Minibinder variants against a DUF3232 domain-containing protein

The starting binder covered a mostly helical surface of its target, a DUF3232 domain-containing protein from Clostridiaceae, where leucine, isoleucine and tyrosine side chains lay among charged residues. All structures and outcomes here were computed, and none was checked by experiment.

Target sequence: MYKERIGKLAAKIKDNETLENLRFVEKDFSEYVRTVADTENILTIARFKYQGEEFREYVAGQMLLRKRAMACAVYSIKILNKICLLYDEPVIYTEDIRNTEQIACFCKSVVDELFESRKAA

Starting binder, 92 residues: GPTVEQQIKVLKEVAEEIEEDFNRVKGISEEYKEEMKKEVEKQVEEAKKEIEESGGKMTALQFYRLLMKVAIALLDKAFDLIEEAIKEARRQ

Folding the sequences together gives this model.
Amino acid sequence: MYKERIGKLAAKIKDNETLENLRFVEKDFSEYVRTVADTENILTIARFKYQGEEFREYVAGQMLLRKRAMACAVYSIKILNKICLLYDEPVIYTEDIRNTEQIACFCKSVVDELFESRKAA
Amino acid sequence: GPTVEQQIKVLKEVAEEIEEDFNRVKGISEEYKEEMKKEVEKQVEEAKKEIEESGGKMTALQFYRLLMKVAIALLDKAFDLIEEAIKEARRQ
Repeated sequence: MYKERIGKLAAKIKDNETLENLRFVEKDFSEYVRTVADTENILTIARFKYQGEEFREYVAGQMLLRKRAMACAVYSIKILNKICLLYDEPVIYTEDIRNTEQIACFCKSVVDELFESRKAA
Repeated sequence: GPTVEQQIKVLKEVAEEIEEDFNRVKGISEEYKEEMKKEVEKQVEEAKKEIEESGGKMTALQFYRLLMKVAIALLDKAFDLIEEAIKEARRQ
């Protein structure tokens, strides 16, 4: 789960009031996602447990699963930024989401809810 | 508040950004790019109808949930196609 990483990015923009800083955080988050995918060394574990085609399938599956989840998080922030610009509102969920830390938590909760909804269907 | 036209513009921007990112994936066939394009058109048309039926009266939260539904559907399709492309390359 990468909610802690999203929370760190939200804290990074805490003192910024402009939507331009939200766009900058979006760019940083995309780079962070790529770095996390590279720094979690599932290759080492997979090399111990699997050989040949099974090794490649396991690694590819794990990397895709992580990239899929992180892509959803990235787009949730991009969409929030577009809506803040369109509605001229700082945060769309509640007035309690007034700082950047809460923005990241809000985006994560929406993504988790939608994933749970798709599983139940 | 935003107009129907403004909301549809943002909807299209979101969907096109996802399609552009998909089209940049190395090794994706033109056949899969066409499948992704069809899914984008489907999701945009369905969401466009919801926007039009609302008369543009969606709150920011309602519109956010609509756009997230579209984005999740498109990303789900995109990663399904990527996974299938990888499986096909391995069977060769």

1. The first variant combined p.Ala60Asp, p.Arg65Asp, p.Asp76Arg and p.Phe79Leu. In the binder, Ala60 had touched target Tyr87, Arg65 had paired with target Glu113, Asp76 with target Arg68 and Arg118, and Phe79 had covered target Leu64, Lys67, Arg68 and Ala71. Computed binding went down sharply. No reliable complex emerged, plausibly because the two charge reversals turned salt bridges into repulsion.

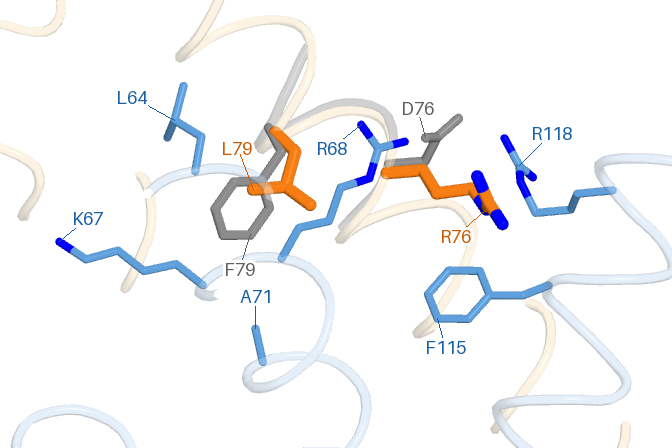
Mutations p.Phe79Leu and p.Asp76Arg on the earlier pose, with old side chains gray, new ones orange and target residues, including Leu64, Arg68 and Arg118, blue. The close-ups each come from a single predicted structure, whose polar contacts are dashed; the text follows the consensus of the predictions, so the two can differ.

2. Next came p.Ile18Val, p.Arg65Asn, p.Ala71Leu and p.Phe79Tyr. Binder Ile18 had rested on target Tyr75, Arg65 had paired with target Glu113, Ala71 had grazed target Ile79, and Phe79 had covered the patch around target Arg68. The modelled interaction got weaker. The binder shifted, and although Leu71 reached target Tyr75 and Ile79 and Asn65 hydrogen-bonded to target Thr18, Tyr79 kept only target Arg68. The lost packing and charge pairing may have outweighed the gains.

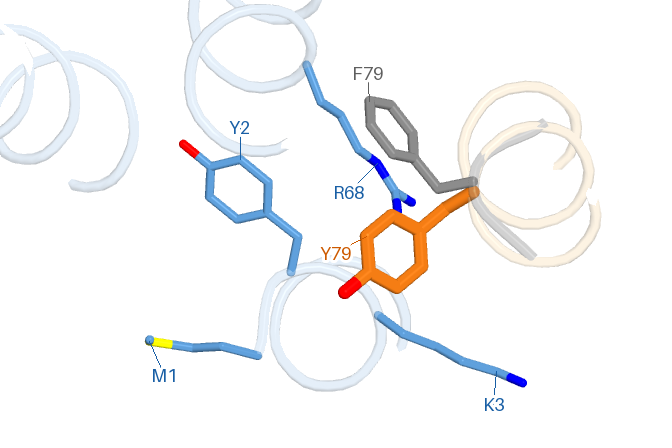
Mutation p.Phe79Tyr with target Met1, Tyr2, Lys3 and Arg68, the old binder overlaid on the new pose.

3. This variant carried p.Pro2Ala, p.Val14Ala, p.Glu17Tyr and p.Ala73Glu. Binder Pro2 had touched target Leu86 and Tyr87, Val14 had met target Ile79 and Lys82, Glu17 had bonded to target Tyr75 and Lys82, and Ala73 had skimmed target Arg118. The set was predicted to be harmful. Ala14 scarcely reached the target and Tyr17 gave up the salt bridge to target Lys82, losses that a new bridge from Glu73 to target Arg118 apparently could not repay.

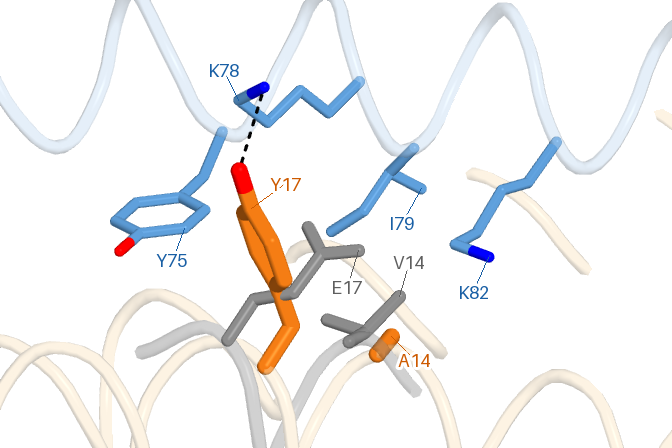
Mutations p.Glu17Tyr and p.Val14Ala beside target Tyr75, Lys78, Ile79 and Lys82.

4. The single mutation p.Glu83Ile replaced a binder glutamate that lay against target Leu64. Computed binding stayed about level, and the mutation was not kept. Isoleucine touched the same leucine, suggesting that a more hydrophobic side chain added little there.

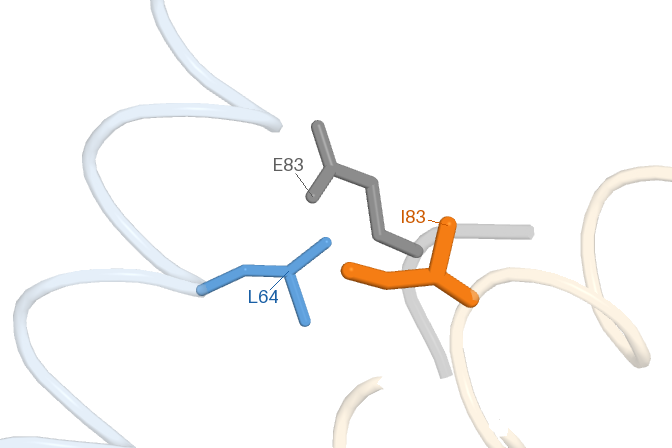
Mutation p.Glu83Ile next to target Leu64.

5. Mutations p.Pro2Phe, p.Met58Lys, p.Leu67Ala and p.Leu75Phe were made together. Binder Pro2 and Met58 had contacted target Tyr87, Leu67 had sat on target Ile79 and Ile83, and Leu75 on target Ala71, Cys72 and Tyr75. The modelled interaction got much weaker. The binder could not be placed with confidence; shrinking one central leucine and enlarging another may have spoiled the hydrophobic fit.

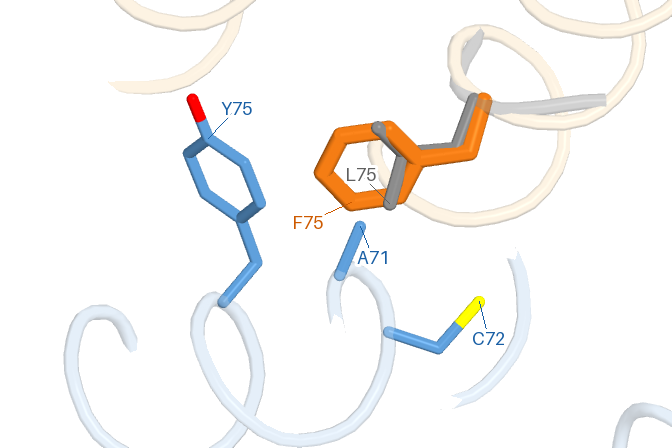
Mutation p.Leu75Phe on the earlier pose, with target Ala71, Cys72 and Tyr75.

6. Another variant joined p.Thr59Ala, p.Ala60Ser, p.Phe79Gln and p.Arg90Ile. Binder Thr59 and Ala60 had contacted target Tyr87, Phe79 had spanned target Leu64 to Ala71, and Arg90 had paired with target Glu53. Computed binding went down. Ser60 hydrogen-bonded to target Glu89 and Gln79 to target Arg68, but this probably did not offset losing the salt bridge, a backbone hydrogen bond to target Tyr87 and some of the ring's packing.

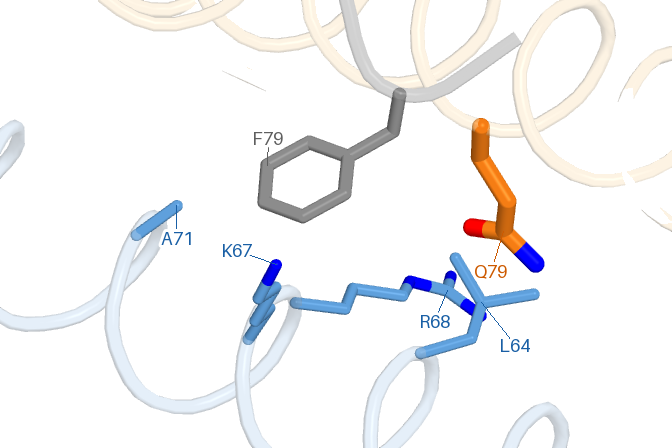
Mutation p.Phe79Gln among target Leu64, Lys67, Arg68 and Ala71.

7. The starting design then received p.Val25Glu, p.Met58Leu, p.Ala60Met and p.Phe63Ile. Binder Val25 had lacked a steady partner, Met58 and Ala60 had contacted target Tyr87, and Phe63 had lain on target Ile83, Leu86 and Tyr87. The modelled interaction got stronger, making this the best design so far. Glu25 formed a salt bridge with target Lys67, and Met60 spread across target Ile83, Cys84, Tyr87 and Glu89. Either gain could have helped, while Leu58 kept its backbone bond and Ile63 held target Ile83 and Tyr87.

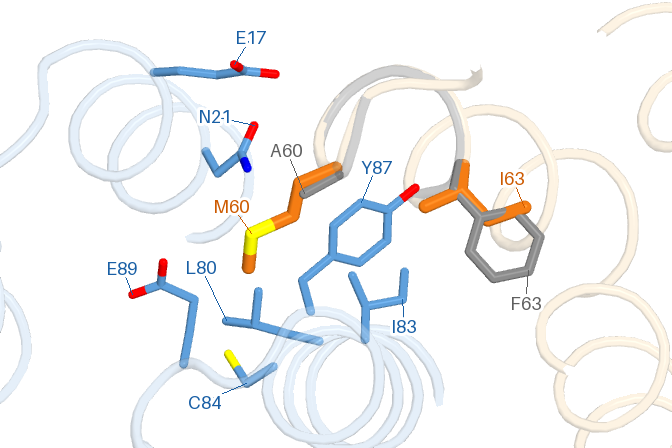
Mutations p.Ala60Met and p.Phe63Ile near target Ile83, Cys84, Tyr87 and Glu89, the old binder overlaid on the new pose.

8. On that design, p.Ile86Met changed a binder residue that touched target Phe115. It was predicted to be harmless but no real help, and was dropped. Methionine also reached target Leu64, an extra contact that seemed to matter little.

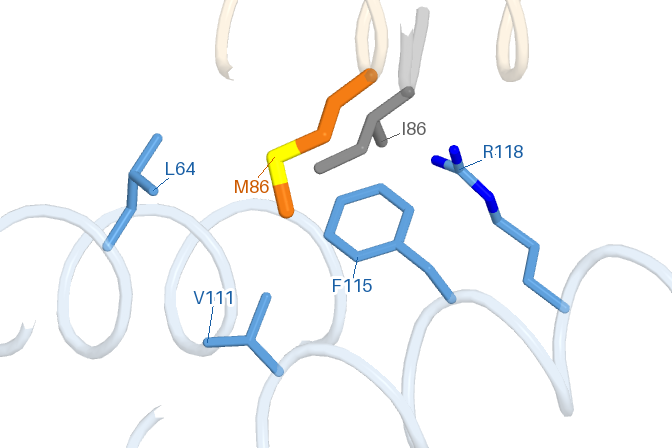
Mutation p.Ile86Met with target Leu64, Val111, Phe115 and Arg118.

9. This variant combined p.Met60Gln, p.Leu61Asn, p.Phe79Met and p.Glu83Gly. Binder Met60 had covered the area around target Tyr87, Leu61 had brushed target Glu17 and Asn21, and Phe79 and Glu83 had shared target Leu64. Computed binding went up, and all four mutations were carried forward. Gln60 hydrogen-bonded to target Asp15 and Thr18, Asn61 did so to target Asn21, and both made backbone hydrogen bonds with target Glu17. Amides can donate and accept hydrogen bonds, which likely suited this polar patch, whereas Met79 and Gly83 both lost packing.

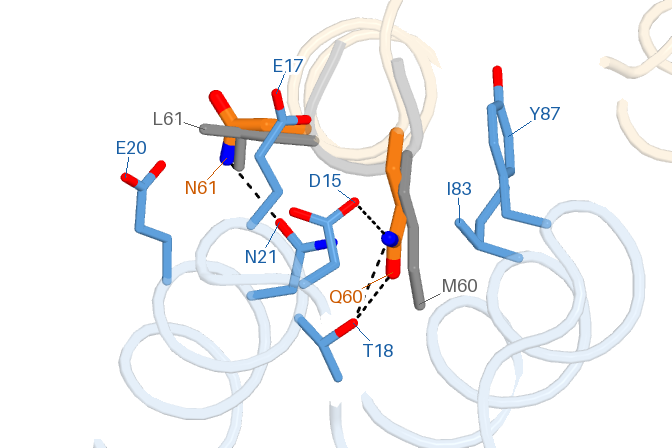
Mutations p.Met60Gln and p.Leu61Asn facing target Asp15, Glu17, Thr18 and Asn21.

10. Mutation p.Ile86Met was tried in the new background, where binder Ile86 had no lasting target contact. The modelled interaction was essentially unchanged, so isoleucine stayed. Methionine reached target Ala60 and Leu64, perhaps too near the edge of the interface to count.

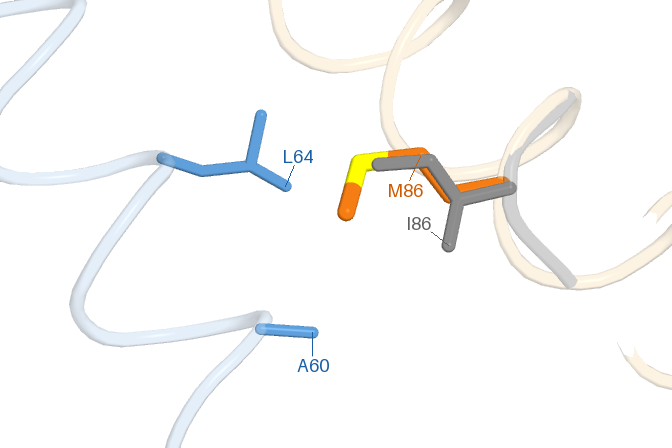
Mutation p.Ile86Met beside target Ala60 and Leu64.

11. With p.Met79Phe, the original ring replaced a methionine lying along target Lys67 and Arg68. Computed binding held about steady, and Met79 remained. Phenylalanine added target Leu64 and Ala71, but binder Ile82 lost its contact with that leucine, possibly an even trade.

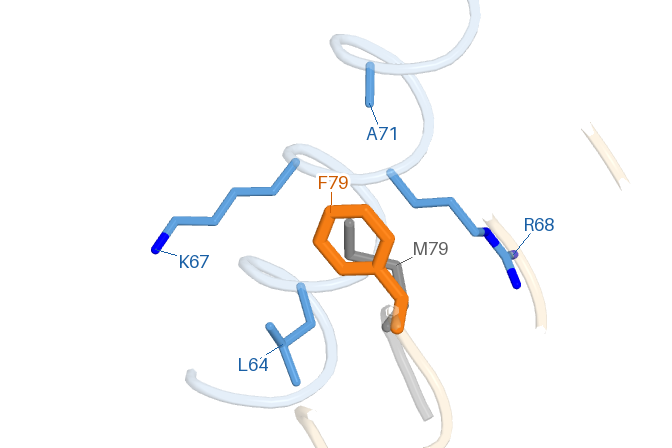
Mutation p.Met79Phe against target Leu64, Lys67, Arg68 and Ala71.

12. Next were p.Gln60Ala, p.Asn61Ala, p.Ile63Leu and p.Met79Phe. Binder Gln60 and Asn61 had bonded to the patch around target Glu17, Ile63 had touched target Ile83 and Tyr87, and Met79 had met target Lys67 and Arg68. The combination was predicted to be harmful. Leu63 and Phe79 kept the same partners, but Ala60 touched only target Tyr87 and Ala61 nothing consistently, pointing to the missing hydrogen bonds as the likely cause.

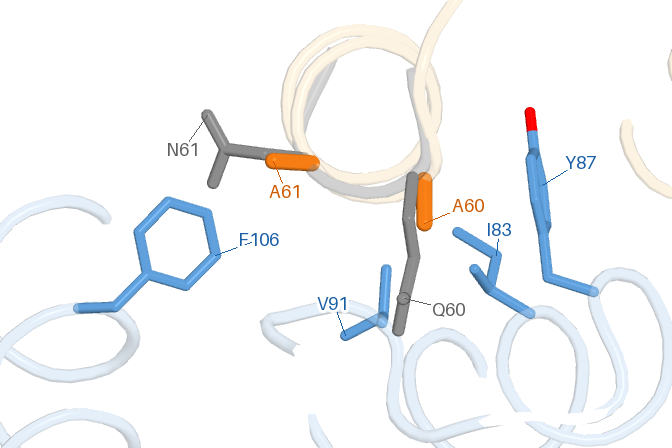
Mutations p.Gln60Ala and p.Asn61Ala with target Ile83, Tyr87, Val91 and Phe106, the old binder overlaid on the new pose.

13. This variant carried p.Lys9Ala, p.Glu25Val, p.Gln60Ala and p.Asn61Leu. Binder Lys9 had had no regular partner, Glu25 had paired with target Lys67, and Gln60 and Asn61 had engaged the target's polar patch. Computed binding went down steeply. The binder moved, setting Ala60 against target Tyr87 and Val91 and Leu61 against target Phe106. Losing both the salt bridge and the amide network probably removed two separate anchors.

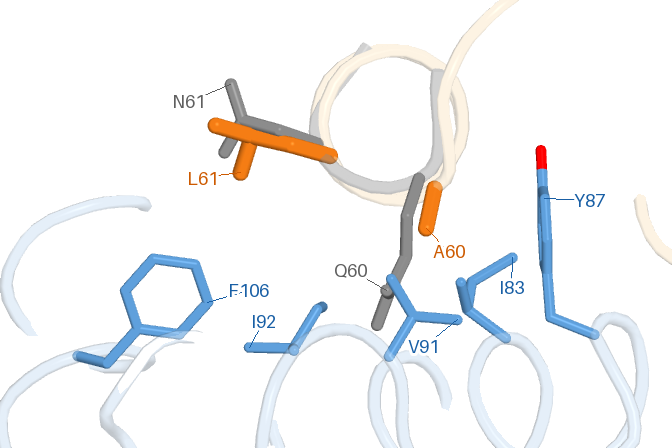
Mutations p.Gln60Ala and p.Asn61Leu near target Tyr87, Val91 and Phe106, the old binder overlaid on the new pose.

14. Mutations p.Leu58Val, p.Tyr64Asp, p.Ile82Val and p.Arg90Lys came together. Binder Leu58 had made a backbone bond with target Tyr87, Tyr64 had nestled among target Asn21, Phe24, Ile79 and Leu80, Ile82 had touched target Leu64, and Arg90 had only grazed the target near Glu53. The modelled interaction got far weaker. No trustworthy pose resulted; a charge in the tyrosine's largely hydrophobic site was a plausible cause, though it was not tested alone.

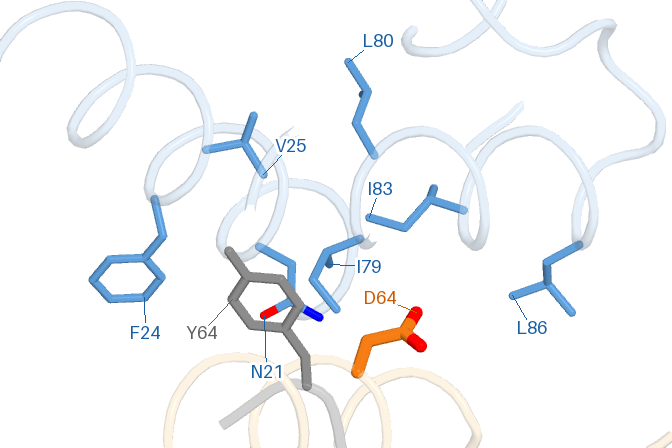
Mutation p.Tyr64Asp amid target Asn21, Phe24, Ile79 and Leu80.

15. The single mutation p.Ile72Arg altered a binder residue in faint contact with target Arg68 and Cys72. It was predicted to be helpful and joined the best design so far. Arginine only brushed those residues and target Asp28, while binder Gln60 gained packing against target Thr18. Attraction to the aspartate was possible, but the contacts did not clearly explain the gain.

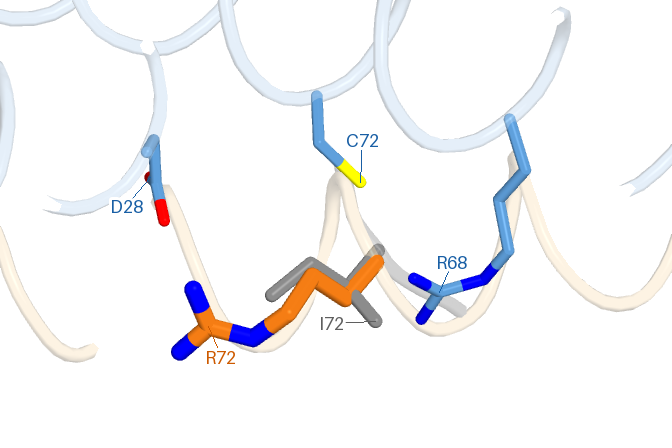
Mutation p.Ile72Arg near target Asp28, Arg68 and Cys72.

16. This variant combined p.Val14Ala, p.Ile18Thr, p.Asn61Asp and p.Ile63Asp. Binder Val14 had touched target Ile79 and Lys82, Ile18 had held target Tyr75, Asn61 had bonded to target Glu17 and Asn21, and Ile63 had rested on target Ile83. The set was predicted to be very harmful. No dependable complex was obtained, perhaps because packing was stripped away while negative charges landed beside a target glutamate and isoleucine.

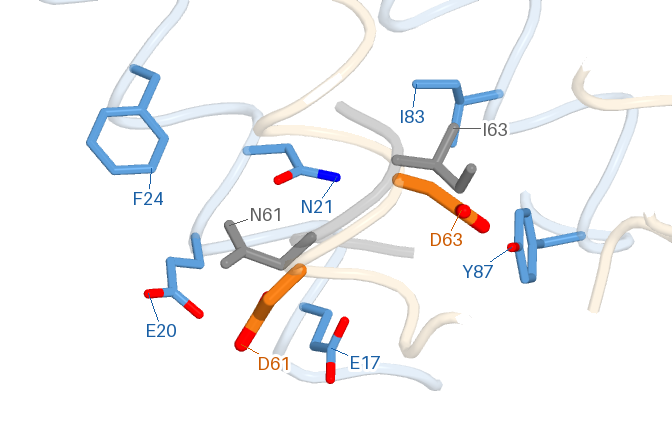
Mutations p.Asn61Asp and p.Ile63Asp on the earlier pose, with target Glu17, Glu20, Asn21 and Ile83.

Variant 15 was the best overall, with a confidently modelled interface and much stronger computed binding than the start. Its net mutations were p.Val25Glu, p.Met58Leu, p.Ala60Gln, p.Leu61Asn, p.Phe63Ile, p.Ile72Arg, p.Phe79Met and p.Glu83Gly.

Final binder: GPTVEQQIKVLKEVAEEIEEDFNREKGISEEYKEEMKKEVEKQVEEAKKEIEESGGKLTQNQIYRLLMKVARALLDKAMDLIGEAIKEARRQ

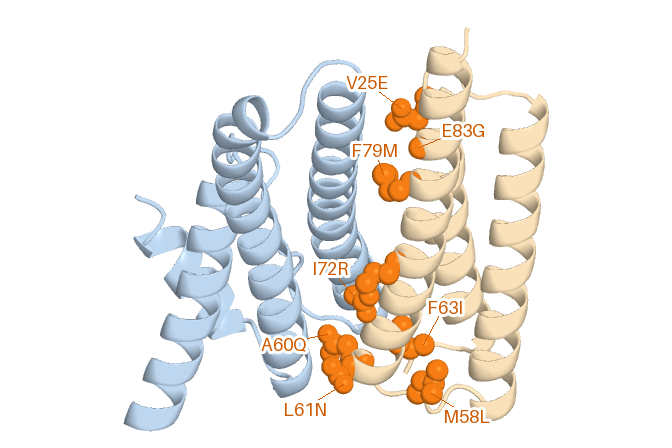
The final complex, with the target pale blue, the binder pale orange and side chains that differ from the start as orange spheres.

The predictions favored a hydrophobic center, with binder Val14, Ile18, Ile63, Tyr64, Leu67 and Leu75 covering target Tyr75, Ile79 and Ile83. Around it, they favored neutral amides at binder positions 60 and 61 for the polar patch from target Asp15 to Asn21, and acidic side chains at binder positions 17, 25 and 76 facing target Lys82, Lys67 and Arg68, respectively. These preferences were inferred from grouped mutations; only arginine at binder position 72 was predicted to help on its own. Binder position 79 accepted methionine or phenylalanine, and single changes at 83 and 86 made little difference. The predictions disfavored variants that shrank or charged the hydrophobic center, reversed salt bridges or removed the two amides.